The target was the putative pyrophosphorylase ModD from Bacteria, and the binder was a minibinder of 67 residues.

Target sequence: MRLSDHELWEYIREDIPYFDLTTHLLDSKVQNKQAVLKIKTREDIVVACIEEAARIGELLGCRATYEIRSGSLIKEGSSFLELQGDAKTLHQAWRVTQILLEYSCGMATAAHKMVQEVKEVNAKCEIFVTRKSFPFAKHFVMRSLVSAGVLPHRLGLSESVLIFDNHRALYDTQDEFEAAIPEIKERCVEKKLVIESDSLEDAQKMLSLGADVIQMDKTTPEKLQQLVEYKNKYYPAAKIIAAGGINRRNAKEYAATGIDAIVTSSLYSAGLCDLTSTFQTL

Starting binder sequence: GDDEREAKKLIALLMYIRVIKAKRETGKITPEQVEEFLQEISRMLENGASVEEMREYLREFLARVLS

A model of the two together, with the target as the first chain:
Amino acid sequence: MRLSDHELWEYIREDIPYFDLTTHLLDSKVQNKQAVLKIKTREDIVVACIEEAARIGELLGCRATYEIRSGSLIKEGSSFLELQGDAKTLHQAWRVTQILLEYSCGMATAAHKMVQEVKEVNAKCEIFVTRKSFPFAKHFVMRSLVSAGVLPHRLGLSESVLIFDNHRALYDTQDEFEAAIPEIKERCVEKKLVIESDSLEDAQKMLSLGADVIQMDKTTPEKLQQLVEYKNKYYPAAKIIAAGGINRRNAKEYAATGIDAIVTSSLYSAGLCDLTSTFQTL
Amino acid sequence: GDDEREAKKLIALLMYIRVIKAKRETGKITPEQVEEFLQEISRMLENGASVEEMREYLREFLARVLS
């Protein structure tokens, strides 16, 4: 049995915020009824962006209260955001705030679990996140993920000097590129020199030339372990980062090699956590 | 003003989350289709699309992928 187009559009309308002043005026008799909405979790979650969700409630005309902060681990059954206002306005604010929190807390919970799983096998290994989100949603996504103990990877070019294959292509020969590295390193007074590599031999060469960090792209755990052993013996101040295709299913295997960080783009698409709400008239 | 631009960015994010929720609930939306939506809504934002234009794109997208 197929869903009708009408049923699909009713589902969509219920979940999308809509500011139709004409519709709001038609129900004036019920708009004065005050109510309280409490948003609750049906699973253990890390809370993220509760401050933003509360603000959205206020902008939509509700009074918002909460006792916890983003980054808090809360247990199944916990209520963590309260909205109060007239019933119609509250219903609209609830639709926006709950779906937003399902997304933000879903990302934070997945990030927290990945951190815990990685730390079980490598206590020093950090998780860096790259962004495949809306260009204008960057702050929201990063606040959600950072609340759970992951760090932004290259959240602005001023944080590090990173050399990719495209930058290497600016040189006529490999020897010319290699000769430039010590000079670039000397000019990196306050920043780390990070060089991306995809082979053990190249990575070892870049370490010898003064790279502070080697970021290995799409490299097997076996090769990563060999590079980590080489780095620990000859260049103990340097760091090894792994990137390319790393997610919760394989992160422990990568972390077990002894690398200093994992770079992942998988967390912003982790899905939604399971929230519910209660509505009570006053 | 700046509040209107921030509100438009938030509306676009909520539309993207709606697509993710529809994928979870129906099972009919592929990861490639979610990426398609993200790329197009981001392009529309960059090109100054109105909220009404983005909402119409969302409707057309969902009608297509859920058919």
């Amino acid at each position: 049995m197929r869903l009708s187009d009408h049923e699909l559009w009713e589902y969509i309308r219920e979940d999308i915020p809509y500011f139709d002043l004409t519709t709001h005026l038609l129900d004036s008799k019920v708009q004065n009824k005050q109510a309280v909405l409490k948003i609750k979790t049906r699973e253990d979650i890390v809370v993220a962006c509760i401050e933003e969700a509360a603000r959205i409630g206020e902008l939509l005309g509700c009074r918002a209260t909460y006792e916890i902060r983003s980054g808090s681990l809360i247990k199944e059954g916990s209520s963590f955001l309260e909205l109060q206002g007239d019933a119609k306005t509250l219903h609209q604010a609830w639709r926006v705030t709950q779906i937003l929190l399902e997304y933000s807390c879903g990302m934070a919970t997945a990030a927290h679990k990945m951190v815990q799983e990685v730390k079980e096998v490598n206590a020093k290994c950090e998780i860096f996140v790259t962004r495949k989100s809306f260009p204008f949603a960057k702050h929201f996504v990063m606040r959600s993920l950072v609340s759970a103990g992951v760090l932004p990877h290259r959240l602005g070019l001023s944080e590090s000097v990173l050399i990719f294959d495209n930058h290497r292509a600016l040189y006529d020969t490999q020897d010319e590129f290699e000769a430039a590295i010590p000079e670039i390193k000397e000019r990196c007074v306050e920043k780390k020199l990070v060089i991306e590599s995809d082979s053990l031999e190249d990575a070892q060469k870049m370490l010898s030339l003064g790279a502070d960090v080697i970021q290995m792209d799409k490299t097997t755990p076996e090769k990563l372990q060999q590079l980590v052993e080489y780095k620990n013996k000859y260049y103990p101040a340097a760091k090894i980062i792994a990137a390319g295709g790393i997610n919760r299913r394989n992160a422990k295997e990568y972390a077990a090699t002894g690398i200093d960080a994992i770079v992942t783009s998988s967390l912003y698409s982790a899905g939604l956590c399971d929230l519910t709400s209660t509505f009570q008239t006053l | 003003g700046d509040d209107e631009r921030e509100a438009k960015k938030l509306i676009a994010l909520l539309m993207y989350i709606r697509v993710i929720k529809a994928k979870r609930e129906t099972g009919k939306i592929t990861p490639e289709q979610v990426e398609e939506f993200l790329q197009e809504i981001s392009r529309m934002l960059e090109n100054g699309a109105s909220v009404e234009e983005m909402r119409e794109y969302l409707r057309e997208f969902l009608a297509r992928v859920l058919s």

Everything said here about structure and binding was computed, and none of it was measured at the bench.

The first variant carried a single mutation in the starting design, Arg24 to Ala, near the end of the binder's first helix. The starting design had no reliably predicted placement on the target, so no contact could be assigned to Arg24. Under the Arg24 to Ala variant, interaction with the target was predicted to be disfavoured, and the starting design remained the current lead. Ala24 had no dependable placement either. The mutation removed a long, positively charged side chain, but the contacts do not explain the result.

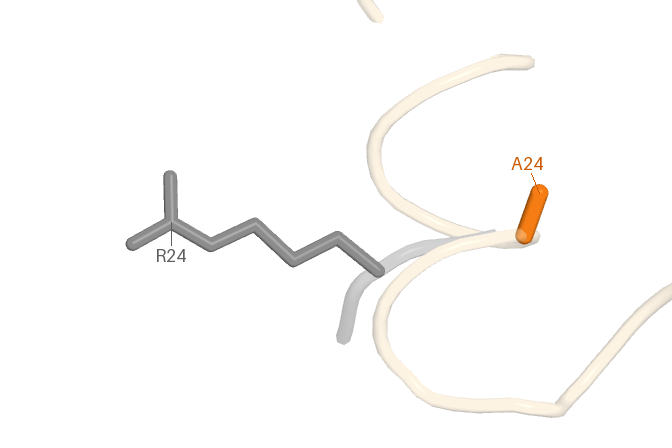
Close-up of Arg24 to Ala, with the old side chain in gray and the new one in orange; no target residue, which would be blue, lies close enough to be drawn. The close-ups each come from a single predicted structure, whose polar contacts are dashed; the text counts only contacts that most of the models share.

The next variant changed Leu38 to Tyr, on the second helix of the binder. Leu38, too, had no contact that could be trusted in the current lead. The Leu38 to Tyr variant was predicted to be about the same as the current lead in binding, and it was not carried forward. Tyr38 also lacked a dependable pose, so the model offered no view of what the added aromatic ring might do against the target.

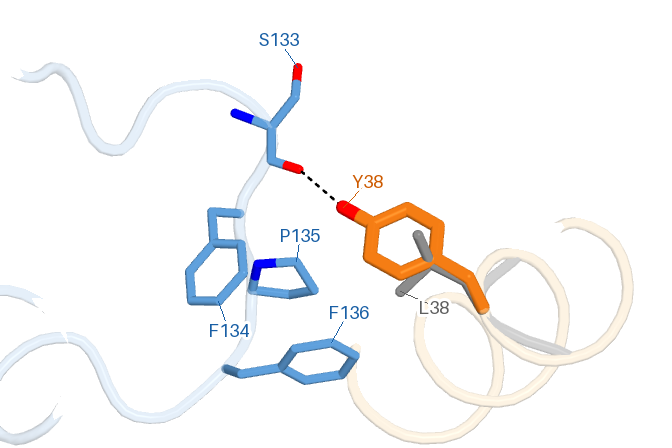
Close-up of Leu38 to Tyr in the starting design, with target residues Ser133, Phe134, Pro135 and Phe136 drawn.

Two mutations on the first helix were then combined, Lys9 to Arg and Ile17 to Ala. Neither original residue had an assignable contact. The Lys9 to Arg, Ile17 to Ala variant was predicted to engage the target far more strongly than the current lead did, and it became the new lead. The binder now had a placement to read: Arg9 lay against the target's Phe136 and Ala137, and Ala17 against Ile99 and Tyr103. The small Ala17 may have let the helix sit closer to the target, but the two mutations were not separated, so neither can be credited alone.

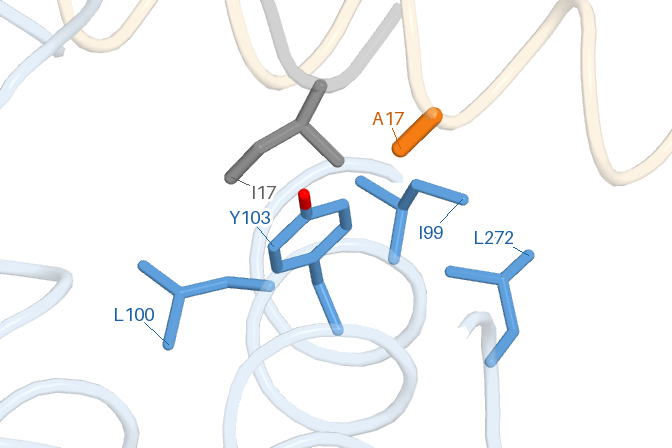
Close-up of Ile17 to Ala, with target residues Ile99, Leu100, Tyr103 and Leu272 drawn.

Three first-helix mutations followed: Glu6 to Gln, Leu13 to Phe and Ile20 to Leu. In the current lead, Glu6 sat near the target's Glu7, a pairing of like charges. Leu13 was buried among Tyr103, Phe134, Phe136 and Phe140, and Ile20 rested on Leu272. With these three mutations, the binder was predicted to hold the target less firmly, and the current lead stayed in place. Gln6 now touched Glu7 without the charge clash, and Leu20 reached Tyr103 as well as Leu272. Phe13 kept Tyr103, Phe136 and Phe140, gained Ala137 and Val141, and lost Phe134. Contacts were gained and lost elsewhere on the helix, including the loss of Asp3 from Glu7 and of Ala7 from Tyr11. The bulkier Phe13 may have disturbed the packing, though the variant does not isolate it.

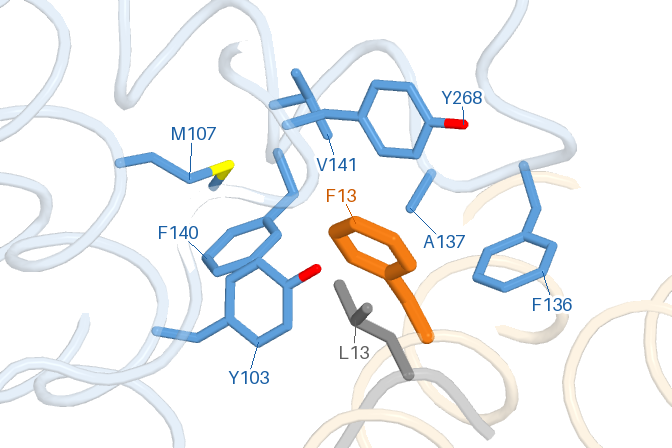
Close-up of Leu13 to Phe, with target residues including Tyr103, Phe136, Ala137, Phe140 and Val141 drawn.

The following variant combined Asp3 to Thr and Glu6 to Asp on the first helix with Leu38 to Val on the second. Asp3 touched the target's His6 and Glu7, the latter a like charge; Glu6 was also near Glu7; and Leu38 covered Phe136. The Asp3 to Thr, Glu6 to Asp, Leu38 to Val variant was flagged as probably looser than the current lead, which was retained. Thr3 kept only His6, Asp6 still faced Glu7, and Val38 made no more than marginal contact with Phe136. Arg18 gained a salt bridge with Asp15, while Ala7 lost Tyr11 and Leu14 lost Ile99. The shorter Val38 probably covered less of the aromatic surface, but the share of each mutation is unknown.

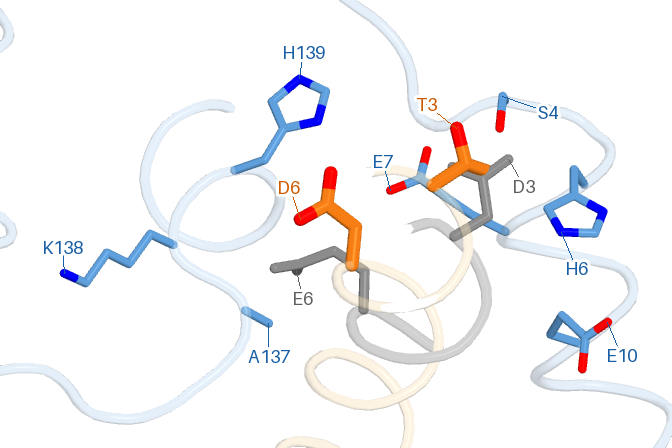
Close-up of Asp3 to Thr and Glu6 to Asp, with target residues including Ser4, His6, Glu7, Glu10 and His139 drawn.

Three more first-helix mutations were made together: Leu13 to Asn, Arg18 to Lys and Lys21 to Ser. Leu13 sat among the target's aromatic residues, Arg18 lay on Ile99, and Lys21 touched Leu272 and formed a salt bridge with Glu102. Under this triple variant, interaction with the target was predicted to be strongly disfavoured, and the current lead was unchanged. The binder no longer had a dependable placement. A plausible reason is that polar Asn13 suited the greasy site poorly and Ser21 could not replace the charge facing Glu102, although the mutations were tested only as a group.

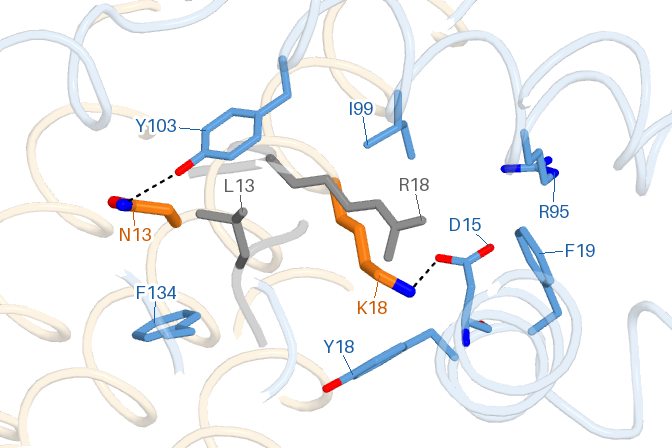
Close-up of Leu13 to Asn and Arg18 to Lys, with target residues including Asp15, Arg95, Ile99, Tyr103 and Phe134 drawn.

Arg9 was next changed on its own, to Glu, which reversed its charge. In the current lead, it lay against Phe136 and Ala137. The Arg9 to Glu variant was predicted to be little different from the current lead in binding, and it was not adopted. Glu9 kept both contacts and added a hydrogen bond to the backbone of Ala137, while Arg18 gained one to the backbone of Arg95. The position seemed tolerant of either charge, perhaps because the contacts with Phe136 and Ala137 survived the change.

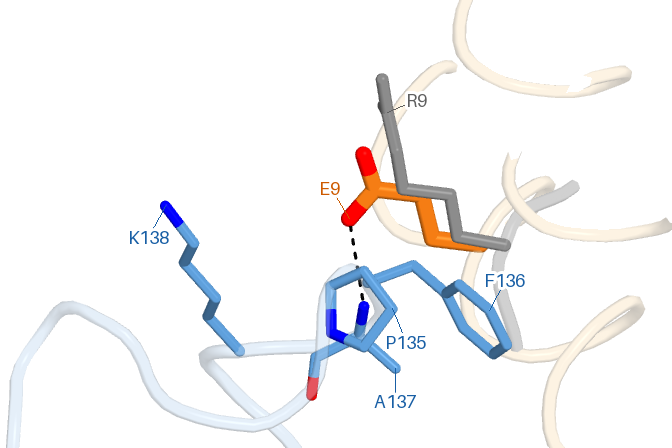
Close-up of Arg9 to Glu, with target residues Pro135, Phe136, Ala137 and Lys138 drawn.

Leu38 to Tyr was then tried again, this time as the only change to the current lead, where Leu38 covered Phe136. The Leu38 to Tyr variant was predicted to engage the target far more strongly than the current lead did, and it became the new lead. Tyr38 still covered Phe136. Elsewhere, Glu6 gained a hydrogen bond to the backbone of His139, Leu10 met Ala137, and Arg18 formed a salt bridge with Asp15, while Ala7 lost Tyr11. An aromatic ring is a good match for Phe136, which may account for part of the gain. The same mutation had made little difference in the starting design, so its predicted value depended on the rest of the binder.

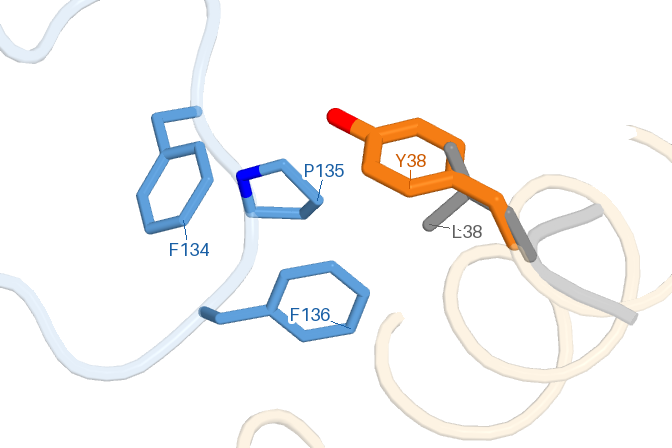
Close-up of Leu38 to Tyr in the later lead, with target residues Phe134, Pro135 and Phe136 drawn.

The next variant changed Arg5 to Leu, near the start of the first helix. Arg5 had no lasting contact with the target. With Arg5 to Leu, the binder was predicted to hold the target about as firmly, and the current lead was kept. Leu5 made no lasting contact either, and the only listed change was that Asp3 lost Glu7. The side chain at this position probably lies outside the interface.

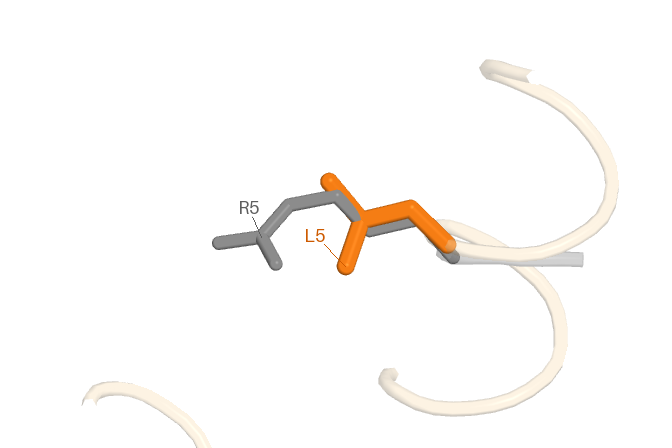
Close-up of Arg5 to Leu; no target residue lies close enough to be drawn.

Ile11 to Phe and Arg24 to Val came next, both on the first helix. The binder's Ile11 was set against the target's Tyr11 and Glu14, and Arg24 made only glancing contact with Leu272, Cys273 and Asp274. The Ile11 to Phe, Arg24 to Val variant was flagged as probably much looser than the current lead, which was retained. No reliable placement remained. Phe11 may have been too large for its site, and Val24 lacked the positive charge of Arg24, but the pair does not show which change mattered more.

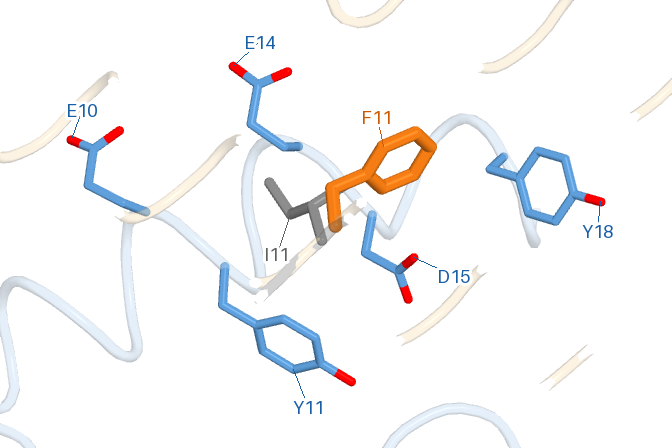
Close-up of Ile11 to Phe, with target residues Glu10, Tyr11, Glu14, Asp15 and Tyr18 drawn.

Two further first-helix mutations were paired, Ala7 to Leu and Leu14 to Ile. Ala7 touched Glu10, and Leu14 touched Tyr11 and Leu100. Under the Ala7 to Leu, Leu14 to Ile variant, interaction with the target was predicted to be strongly disfavoured, and the current lead stood. Leu7 now met Glu7, Leu8 and Tyr11, whereas Ile14 kept only Leu100. Leu13 and Tyr16 picked up Ala137 and Phe136, but Asp3 lost its contacts with Ser4, His6 and Glu7. The larger Leu7 may have pushed this end of the helix out of place, though Ile14 changed at the same time.

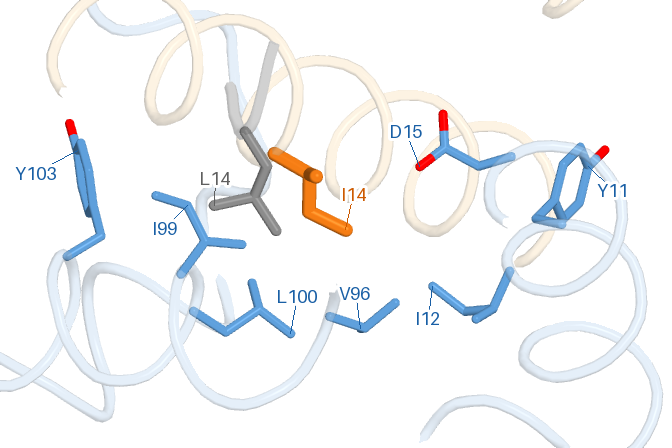
Close-up of Leu14 to Ile, with target residues including Tyr11, Ile99, Leu100 and Tyr103 drawn.

The next variant carried Arg9 to Lys, Leu10 to Phe and Leu13 to Phe. Arg9 lay on Phe136 and Ala137, near the like charge of Lys138. Leu10 touched Tyr11, Ala137 and Phe140, and Leu13 sat among Tyr103, Phe134, Phe136 and Phe140. This triple variant was predicted to be a much weaker binder than the current lead, which was kept. The dependable placement was lost. Because Lys9 preserved the positive charge, the two bulky Phe residues are the likelier cause, but this remains an inference.

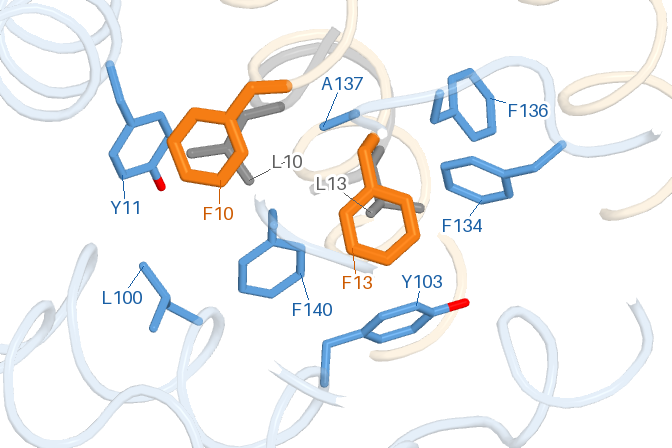
Close-up of Leu10 to Phe and Leu13 to Phe, with target residues including Tyr11, Tyr103, Phe134, Phe136 and Phe140 drawn.

Ile11 to Leu was then combined with two second-helix mutations, Leu45 to Tyr and Glu46 to Asp. Ile11 touched Tyr11 and Glu14, Leu45 covered Phe136, and Glu46 only grazed Pro135. The Ile11 to Leu, Leu45 to Tyr, Glu46 to Asp variant was predicted to engage the target far less strongly than the current lead did, and it was set aside. Leu11 kept its partners and added Asp15, but Tyr45 and Asp46 had no lasting contact. Tyr38 moved from Phe136 to Phe134, Ile41 lost Phe136, and Ser42 lost Pro135. Since the losses fell on the second helix, the larger, more polar Tyr45 is a reasonable suspect, though not an isolated one.

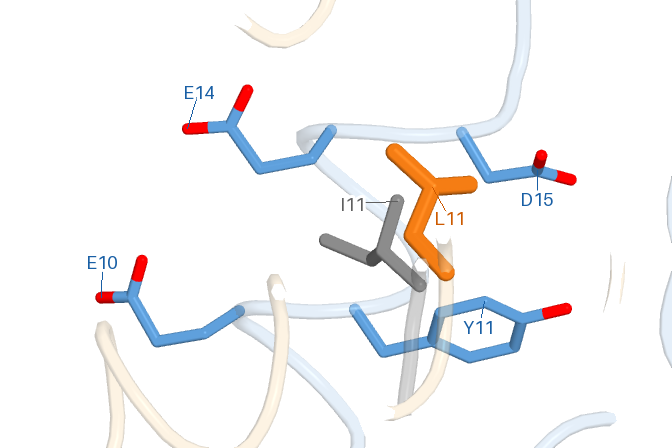
Close-up of Ile11 to Leu, with target residues Glu10, Tyr11, Glu14 and Asp15 drawn.

Another variant combined Ile20 to Leu on the first helix, Ser42 to Ala on the second and Leu58 to Phe on the third. Ile20 touched Leu272, Ser42 touched Pro135, and Leu58 had no lasting contact. With these three mutations, the binder was predicted to hold the target more firmly, and it became the new lead. Leu20 kept Leu272, Ala42 reached Phe136 as well as Pro135, and Phe58 remained clear of the target. Tyr16 gained Tyr103, while Asp3 lost its hydrogen bond to Ser4. Replacing a polar hydroxyl with a methyl group beside Pro135 and Phe136 may have helped, but the gain belongs to the three mutations together.

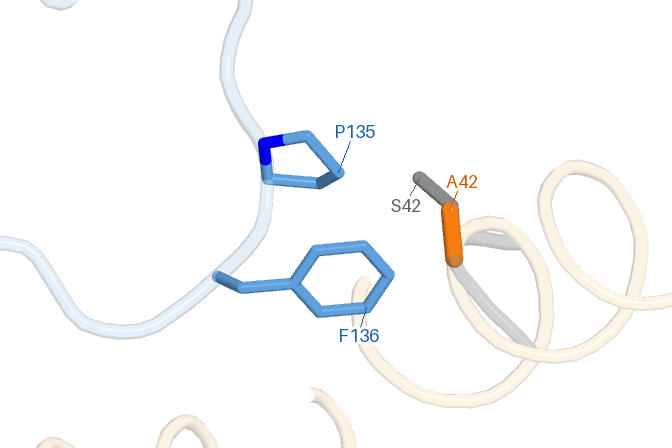
Close-up of Ser42 to Ala, with target residues Pro135 and Phe136 drawn.

That last variant was the overall best, predicted to bind far better than the starting design. It carried Lys9 to Arg, Ile17 to Ala, Ile20 to Leu, Leu38 to Tyr, Ser42 to Ala and Leu58 to Phe, and its modelled placement was confident.

Final binder sequence: GDDEREAKRLIALLMYARVLKAKRETGKITPEQVEEFYQEIARMLENGASVEEMREYFREFLARVLS

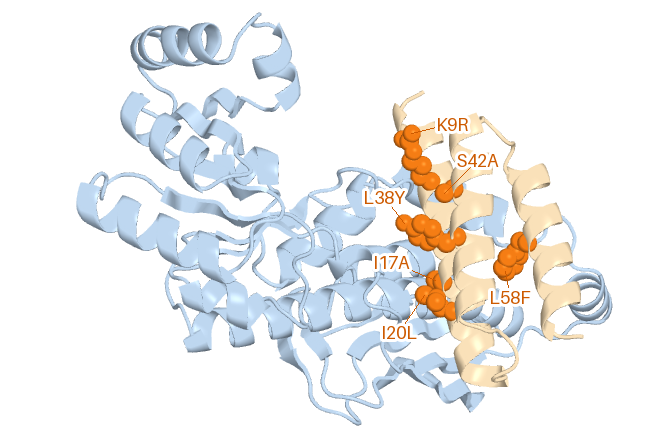
The whole final complex, with the target in pale blue, the binder in pale orange, and the side chains that differ from the starting design as orange spheres.

Taken together, the predictions favored a binder whose first helix presented a mostly hydrophobic face to the target. Leu10, Leu13 and Leu14 met Tyr11, Leu100, Tyr103 and the aromatic residues from Phe134 to Phe140, while Ala17 and Leu20 covered Ile99, Tyr103 and Leu272. Position 13 appeared to need a medium-sized hydrophobic residue: Phe appeared there in two losing variants and Asn in one, always alongside other mutations. Small Ala7 and branched Ile11 were also best left alone on present evidence, which again comes only from combined changes.

On the second helix, Tyr38 had the clearest support, because it was tested alone in a placed binder. Ile41, Ala42 and Leu45 completed the cover over Pro135 and Phe136, where nonpolar side chains looked most suitable.

Positive charge suited the acidic edge of the site. In the final model, Arg18 paired with Asp15, Lys21 and Arg24 with Glu102, and Arg55 on the third helix with Glu14. Losing the charge at position 21 or 24 accompanied weaker predictions, though only Arg24 to Ala was tested alone, and in a design without a reliable pose. Positions 5 and 9 were more forgiving. The main things to avoid were oversized or polar side chains within the hydrophobic face and the loss of positive charge opposite the target's acids. Glu4 and Glu6 still lay near the like-charged Glu10 and Glu7, but no variant showed that changing them would help.